The binder covers a patch of a bacterial fasciclin domain-containing protein where a helix meets neighboring loops. Leucine, proline and alanine make the patch largely nonpolar, with lysines and exposed backbone groups around them.

Target sequence: MIKSALFALVVGLALAPAQAHAQPKTDIVDTAVAAGKFNTLAKALTEAGLVETLKGKGPFTVFAPTDEAFAKLPKGALEALIKDKKQLTAVLTYHVVAGKVLAADAAKLTSAKTVNGKSLTIKAKQGTVMIDGAKVTQADIEVTNGVIHVIDTVLLPK

Starting nanobody (VHH) sequence: EVQLLESGGGEVQPGGSLRLSCAASGFTISDAIMSWYRQAPGKQREWVSVILTAGITNYAESVKGRFTISRDNAKNTLYLQMSSLRAEDTAVYYCAKFDRGSSPGKEYWGQGTLVTVKP

Computed backbone of the complex, before any changes:
């Protein structure tokens, strides 16, 4: 009886440390900048004046388009958005959901209300989450103030 | 079943005006990013103008101040109002619909309408 109780305690202690080193170290903005593939998003956030908002307490869920996703926009479109701070803010806040929404939770939803006030359409297909037709290519990047989901297409409010 | 039909091309004198139309079917025009392109003989197709879903517009520098992109949502039709036309504006003009789901950002194209500005 004593030997079985001792074995159970050792197994319990070995599991606790693995949990501790999974802690995120940086916020949404610093994590996106450090990744090196969200340079256009970072510039857009700066132009819209949203950097300090997204460094705030949150929690936030951000659907982050890569530089490749921005490159899919038609000629002249990104320039048009950047020149119009009101519309740029509307587009960028359409990528942000208040609260922490992990991919498993998102897969159970059909919509999510954004900070913009308009709702995203969510579809789960064979292990892939689609947001307004954008594919989530990397999910559940946990950060100090929320979670980042990488998407392959820029989301445009309807 | 996306279809784009350009019209309104023709011959015009330098300094003149034309309005091009692009009748859209198979989608709601206000839900799409719409563009005008043009191709002069022997040249590559070049971008002219874009209108975003929220109505924000942008123009190539060569046409800025002379051309206006717009749409009529009730008629599901895109327009290009051209004024102060020059010989170098002679081209086939195409409207295009951006396909959000395509990589690398494929666009649907119309057949084009010819604009000729007489020398």
């Amino acid at each position: 009886m004593i030997k079985s109780a001792l074995f159970a305690l050792v197994v319990g202690l070995a599991l606790a440390p693995a949990q501790a080193h999974a802690q995120p170290k940086t916020d949404i903005v610093d994590t996106a900048v450090a990744a090196g593939k969200f340079n256009t998003l970072a510039k857009a956030l700066t132009e819209a004046g949203l950097v300090e908002t997204l460094k705030g307490k949150g929690p936030f869920t951000v659907f982050a388009p890569t530089d490749e996703a921005f490159a899919k926009l038609p000629k002249g479109a990104l320039e048009a958005l950047i020149k119009d701070k009101k519309q740029l803010t509307a587009v960028l806040t359409y990528h942000v959901v208040a609260g922490k929404v992990l991919a498993a939770d998102a897969a159970k939803l059909t919509s999510a209300k954004t900070v913009n006030g308009k709702s995203l359409t969510i579809k789960a297909k064979q292990g892939t989450v689609m947001i307004d037709g954008a594919k989530v290519t990397q999910a559940d990047i946990e950060v100090t103030n929320g979670v980042i989901h990488v998407i392959d297409t820029v989301l445009l409010p309807k | 079943e996306v279809q784009l039909l350009e019209s309104g091309g023709g011959e015009v004198q330098p300094g003149g005006s034309l309005r091009l139309s692009c009748a859209a079917s198979g989608f709601t025009i206000s839900d799409a990013i719409m563009s005008w392109y043009r191709q002069a003989p022997g040249k590559q197709r070049e971008w002219v103008s874009v209108i975003l879903t929220a109505g924000i517009t942008n123009y190539a520098e060569s046409v800025k101040g002379r051309f206006t992109i717009s749409r009529d949502n009730a008629k599901n039709t895109l327009y290009l109002q051209m004024s102060s036309l020059r010989a170098e504006d002679t081209a086939v003009y195409y409207c295009a619909k951006f396909d959000r789901g395509s990589s690398p950002g494929k666009e649907y194209w119309g057949q084009g309408t010819l604009v000729t500005v007489k020398p």

Residues are numbered sequentially along each chain, not by an antibody scheme. At the start, the binder's CDR2 lies along the target helix around A77 and A80, framework W47 meets target K75 and G76, and I33 (CDR1) and F98 (CDR3) both touch target P74. All structures and binding outcomes here are computer predictions, not measurements.

## Mutant 1: L52V/F98M

L52V in CDR2 with F98M in CDR3 is strongly disfavored by the calculation. In the starting design, binder L52 rests on target A77 and L81, and F98 covers target K72, L73 and P74. The mutant cannot be placed reliably, so its contacts offer no explanation.

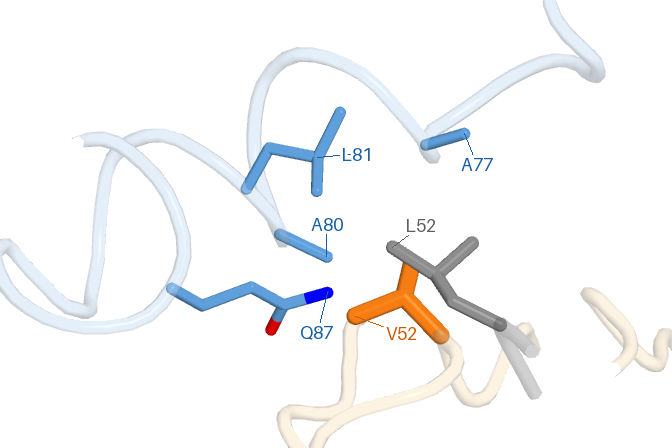
L52V near target A77, A80 and L81, with the old side chain gray, the new one orange and target residues blue. Throughout, dashed lines are the polar contacts of just the one model drawn; only those that persist from model to model count as bonds in the text.

## Mutant 2: A54G/G105A

A54G/G105A is predicted to bind better and becomes the running best. In CDR2, A54 only grazes target Q87, whereas G54 forms a backbone-to-backbone hydrogen bond with target P157, perhaps because glycine allows a closer approach. Binder D31 gains a salt bridge to target K158, and binder R100 a backbone hydrogen bond to target T153. CDR3 position 105 just brushes target K72 either way.

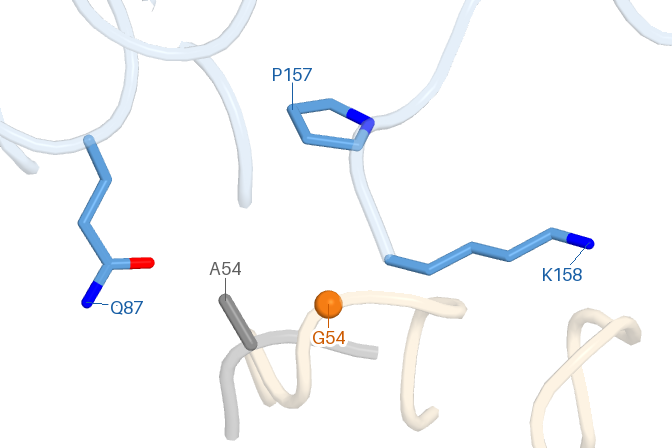
A54G beside target Q87, P157 and K158.

## Mutant 3: L52V/G54S

Pairing L52V with G54S gives much worse predicted binding. V52 still meets target A77 and L81, but S54 bonds to target Q87 instead of P157 and the binder shifts. Its links to target K158 and T153 also go, and the new contacts apparently do not compensate.

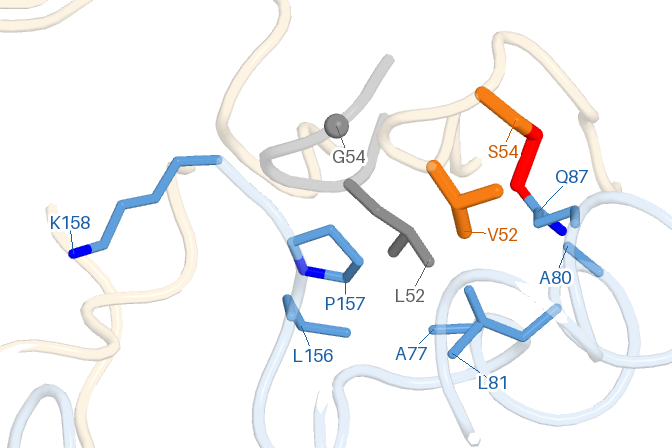
L52V/G54S among target A77, L81, Q87 and P157.

## Mutant 4: T57I/N58D

The CDR2 pair T57I/N58D is disfavored. I57 keeps the backbone hydrogen bond to target K83. D58 gains a salbridge with that lysine but loses the bond N58 makes to the backbone of target G76, probably because aspartate lacks the amide's hydrogen bond donor.

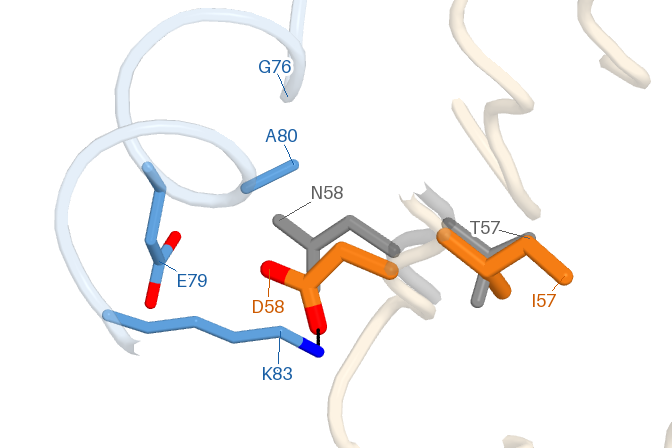
T57I/N58D with target G76, E79, A80 and K83.

## Mutant 5: I33F/G54Y

With I33F/G54Y, the nanobody is predicted to bind far worse. F33 retains target P74 and L156 and adds A77, while Y54 lies against target Q87. Binder positions 53 and 54 both lose their bonds to target P157, suggesting that the added bulk holds CDR2 off that loop.

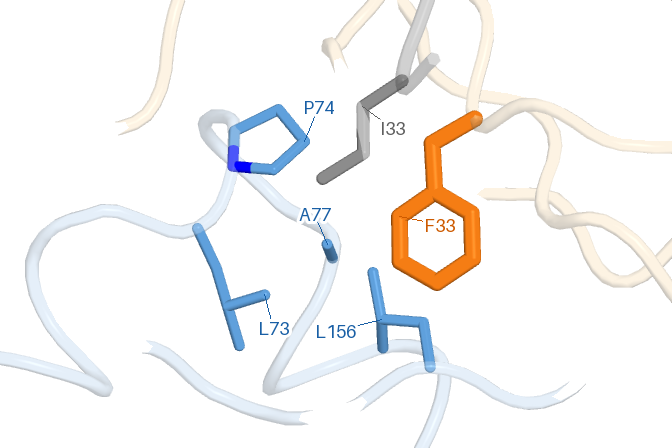
I33F beside target L73, P74, A77 and L156.

## Mutant 6: G54A/R100D

The mutations G54A/R100D are disfavored by the calculation. A54 gives up the bond to target P157. In CDR3, R100 hydrogen-bonds to target K72, T153 and V154, whereas the shorter, acidic D100 only skims D132 and K158. Either loss could account for the result.

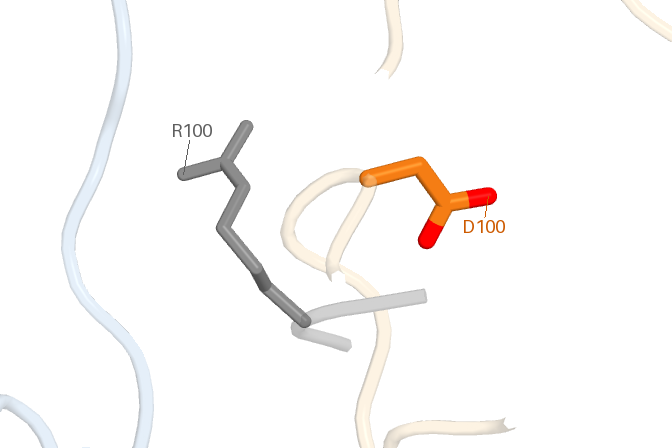
R100D, with the old binder laid onto the new pose and no target residue near enough to draw.

## Mutant 7: L52H/G54K

L52H/G54K is predicted to bind much worse, and no dependable pose emerges. A polar ring may suit target A77 and L81 poorly, and lysine may not fit where glycine approaches target P157, but both ideas are conjecture.

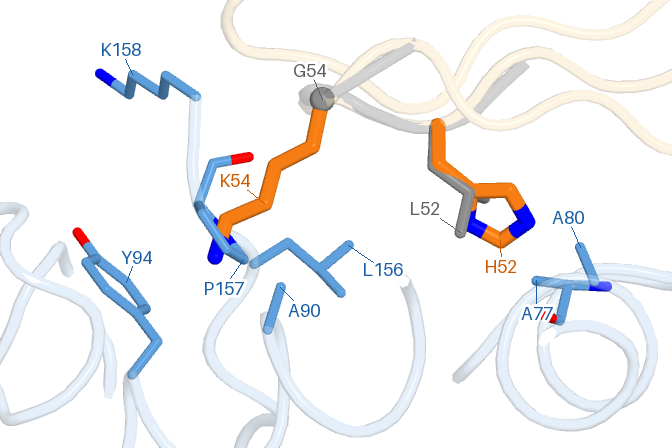
L52H/G54K laid onto the earlier pose, near target A77, A80, L156 and P157.

## Mutant 8: T57S/N58T

For T57S/N58T, predicted binding is far worse. S57 preserves the backbone bond to target K83. T58 touches target G76 and A80 but makes no hydrogen bond to G76, plausibly because threonine has less reach than asparagine. Binder R100 also loses its bond to target V154.

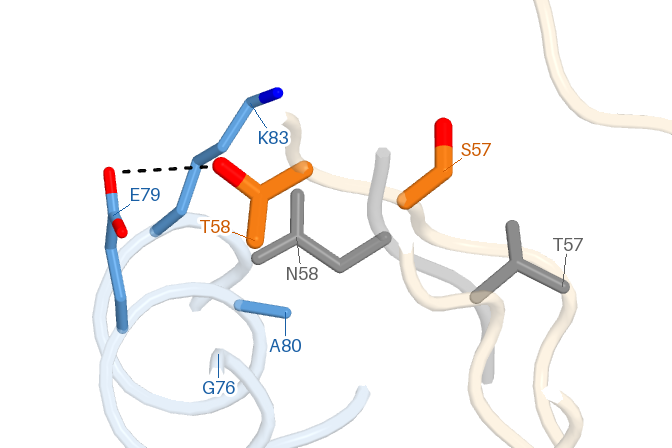
T57S/N58T with target G76, E79, A80 and K83.

## Mutant 9: T57Q/A105Y

T57Q/A105Y is heavily disfavored. Q57 loses the backbone bond to target K83. Y105 spreads across target K72, L73, P74 and T153, while binder R100 loses its bonds to T153 and V154 and ends up near the like charge of target K158. The tyrosine may be crowding out the arginine.

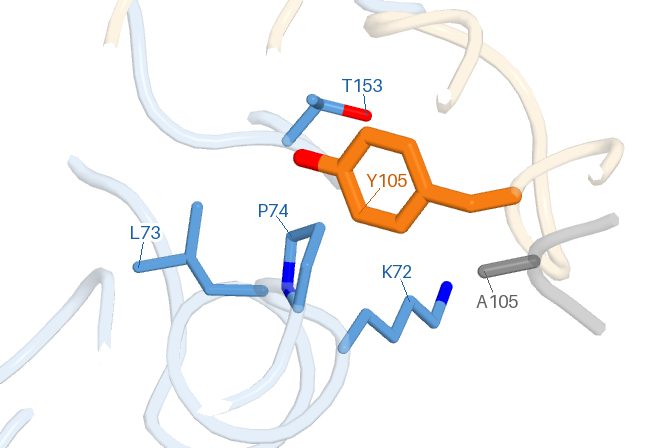
A105Y beside target K72, L73, P74 and T153.

## Mutant 10: T53G

On its own, T53G in CDR2 is predicted to bind worse. Threonine sits against target L156 and hydrogen-bonds to the backbone of P157, and glycine does neither. The salt bridge from binder D31 to target K158 also disappears, so T53 seems to steady this edge of the interface.

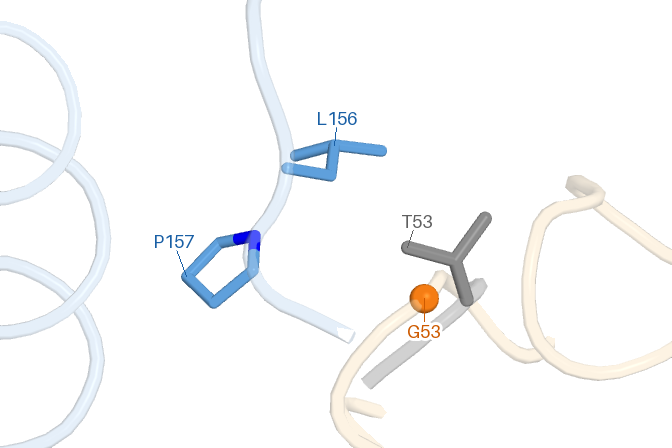
T53G next to target L156 and P157.

## Mutant 11: G101Y

G101Y in CDR3 is favored by the calculation and joins A54G/G105A in the running best. Glycine has no lasting contact here, but tyrosine lies over target D132, G133, A134 and T153 and hydrogen-bonds to the D132 backbone. The added surface appears to outweigh the loss of binder R100's backbone bond to T153.

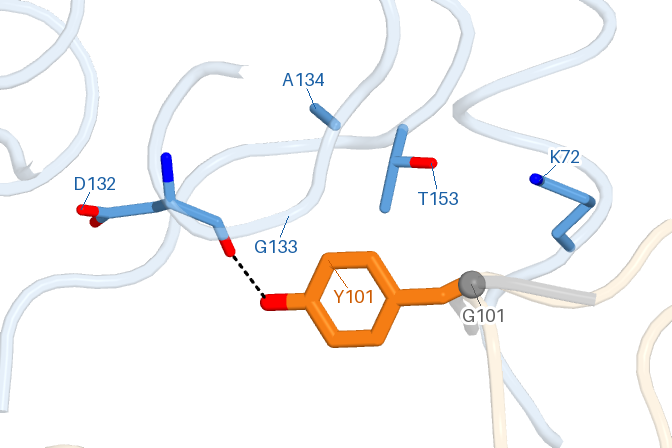
G101Y with target D132, G133, A134 and T153.

## Mutant 12: F98L

F98L makes predicted binding worse. Leucine keeps the contact with target P74 and adds L73, while binder T53 slips off target L156. A flat ring may simply suit the proline better than a branched chain does.

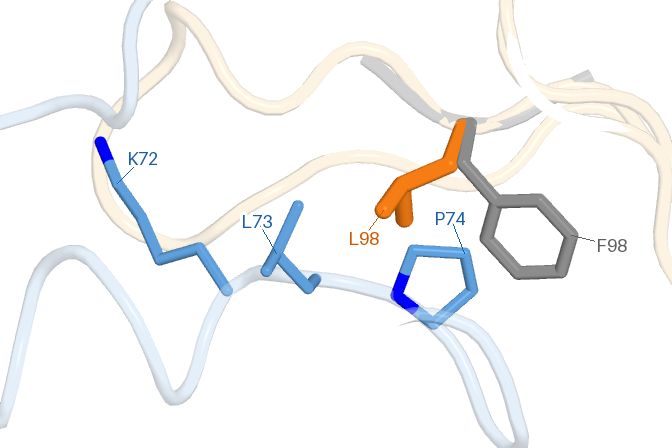
F98L near target K72, L73 and P74.

## Mutant 13: N58M

The single mutation N58M is strongly disfavored. Methionine cannot donate the hydrogen bond to target G76 and settles on A77, A80 and L81, while binder W47 loses its hold on target K75. This suggests that N58 helps set the binder's position along the helix.

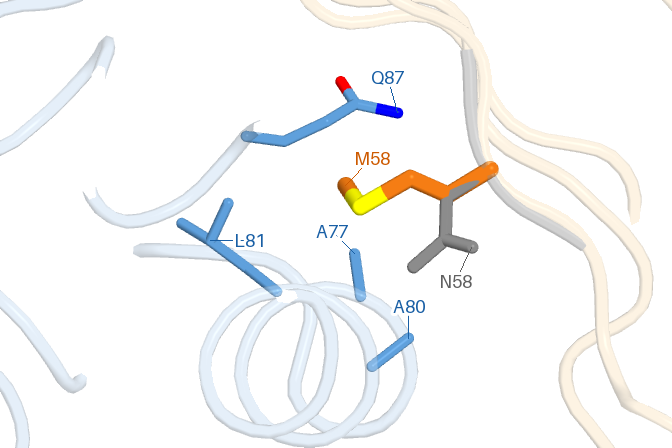
N58M near target A77, A80, L81 and Q87, with the old binder laid onto the new pose.

## Mutant 14: D31E/N58R

D31E/N58R is predicted to bind far worse. Although still acidic, E31 in CDR1 loses the salt bridge to target K158. R58 forfeits the bond to target G76 and brings a positive charge close to target K83, which probably repels it.

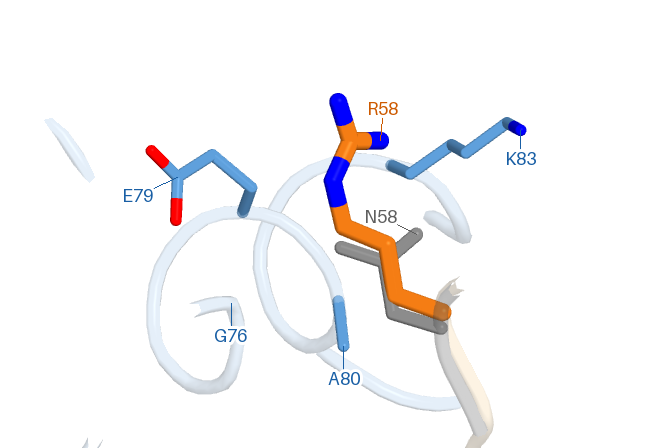
N58R among target G76, E79, A80 and K83.

## Mutant 15: T53S/Y101G

Together, T53S and Y101G are sharply disfavored. S53 keeps the bond to target P157 but, lacking threonine's methyl group, loses L156. G101 abandons the target loop from D132 to A134, which likely explains part of the drop, given mutant 11.

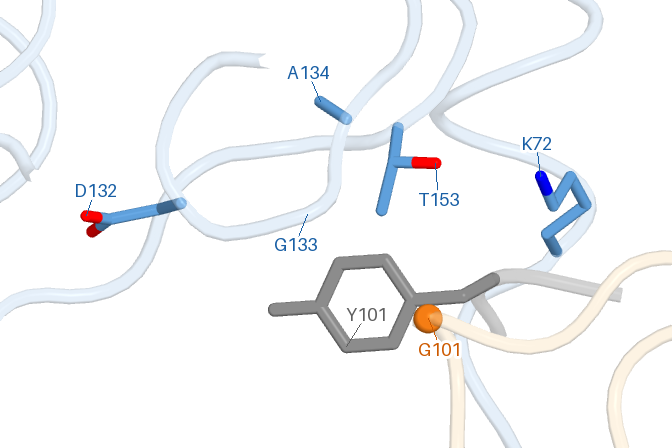
Y101G with target D132, G133, A134 and T153.

## Mutant 16: L52F

With L52F alone, predicted binding is much worse. The ring keeps target L81 but trades A77 for L156, and binder D31 and W47 lose their polar links to target K158 and K75, respectively. Phenylalanine seems too bulky to fit without disturbing the wider interface.

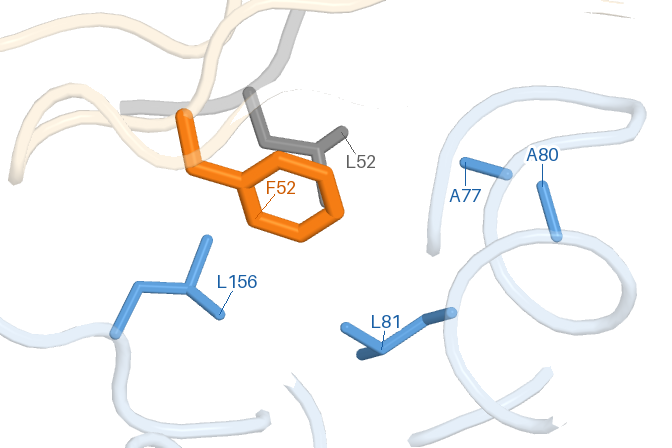
L52F among target A77, A80, L81 and L156.

## Mutant 17: G54P/F98H

G54P/F98H is favored by the calculation, and both mutations enter the running best. H98 keeps a ring against target P74. P54 loses the backbone bond to target P157 and only brushes it and L156, while binder R100 gains packing against target K72. The contacts do not clearly explain the gain, though proline may stiffen CDR2 in a useful shape.

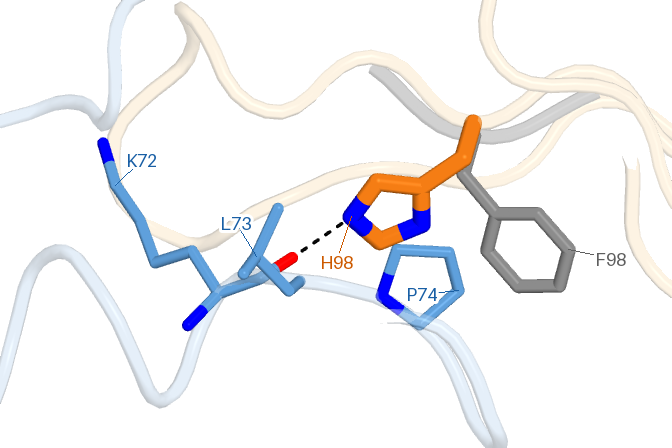
F98H near target K72, L73 and P74.

## Mutant 18: P54A/H98Y

P54A/H98Y is predicted to bind far worse. A54 leans on target Q87, and the larger Y98 extends beyond target P74 to L73 and L156. Binder N58 loses a hydrogen bond to target K83, and binder R100 its packing against K72. Either a looser CDR2 or the bigger ring could be responsible.

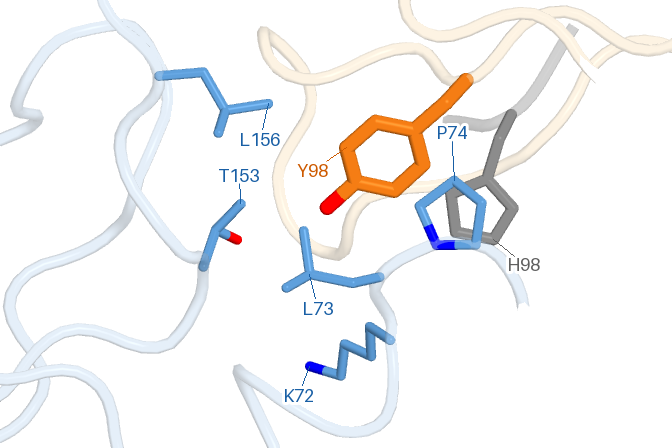
H98Y beside target L73, P74, T153 and L156.

## What the predictions favor

The best design overall is mutant 17, which carries A54P/F98H/G101Y/G105A and is predicted to bind far better than the start.

Its sequence: EVQLLESGGGEVQPGGSLRLSCAASGFTISDAIMSWYRQAPGKQREWVSVILTPGITNYAESVKGRFTISRDNAKNTLYLQMSSLRAEDTAVYYCAKHDRYSSPAKEYWGQGTLVTVKP

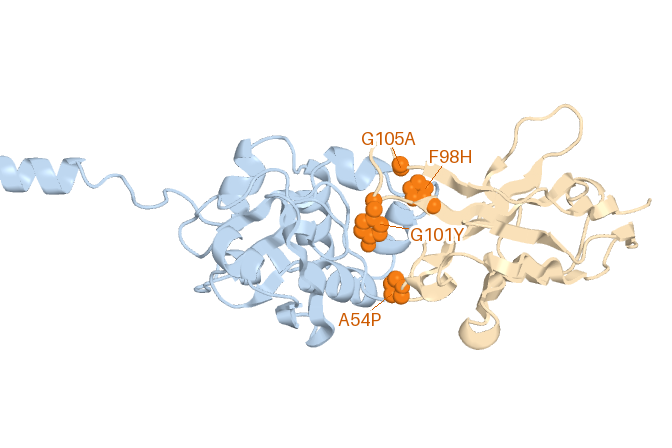
The whole final complex, with the target pale blue, the binder pale orange and the side chains that differ from the start as orange spheres.

Against the target's nonpolar center, the predictions favor moderately sized side chains: binder L52 on A77, L81 and L156, binder I33 on P74 and L156, and a compact ring at position 98, histidine or phenylalanine, on P74. Position 54 fares best as proline or glycine, although it is never mutated alone.

Around that center, they favor side chains that hydrogen-bond to the target's backbone. Binder W47 reaches target K75, N58 reaches G76, T53 reaches P157, R100 reaches V154, and Y101 reaches D132 while covering the adjoining loop.

The clearest changes to avoid, each disfavored alone, are phenylalanine at binder position 52, glycine at 53, methionine at 58 and leucine at 98. Every mutant that replaces L52 or N58 is predicted to bind worse, as are the pairs that place tyrosine at 54, 98 or 105. Added bulk is favored where it reaches uncovered surface, as at 101, and tends to be disfavored where the interface is already filled.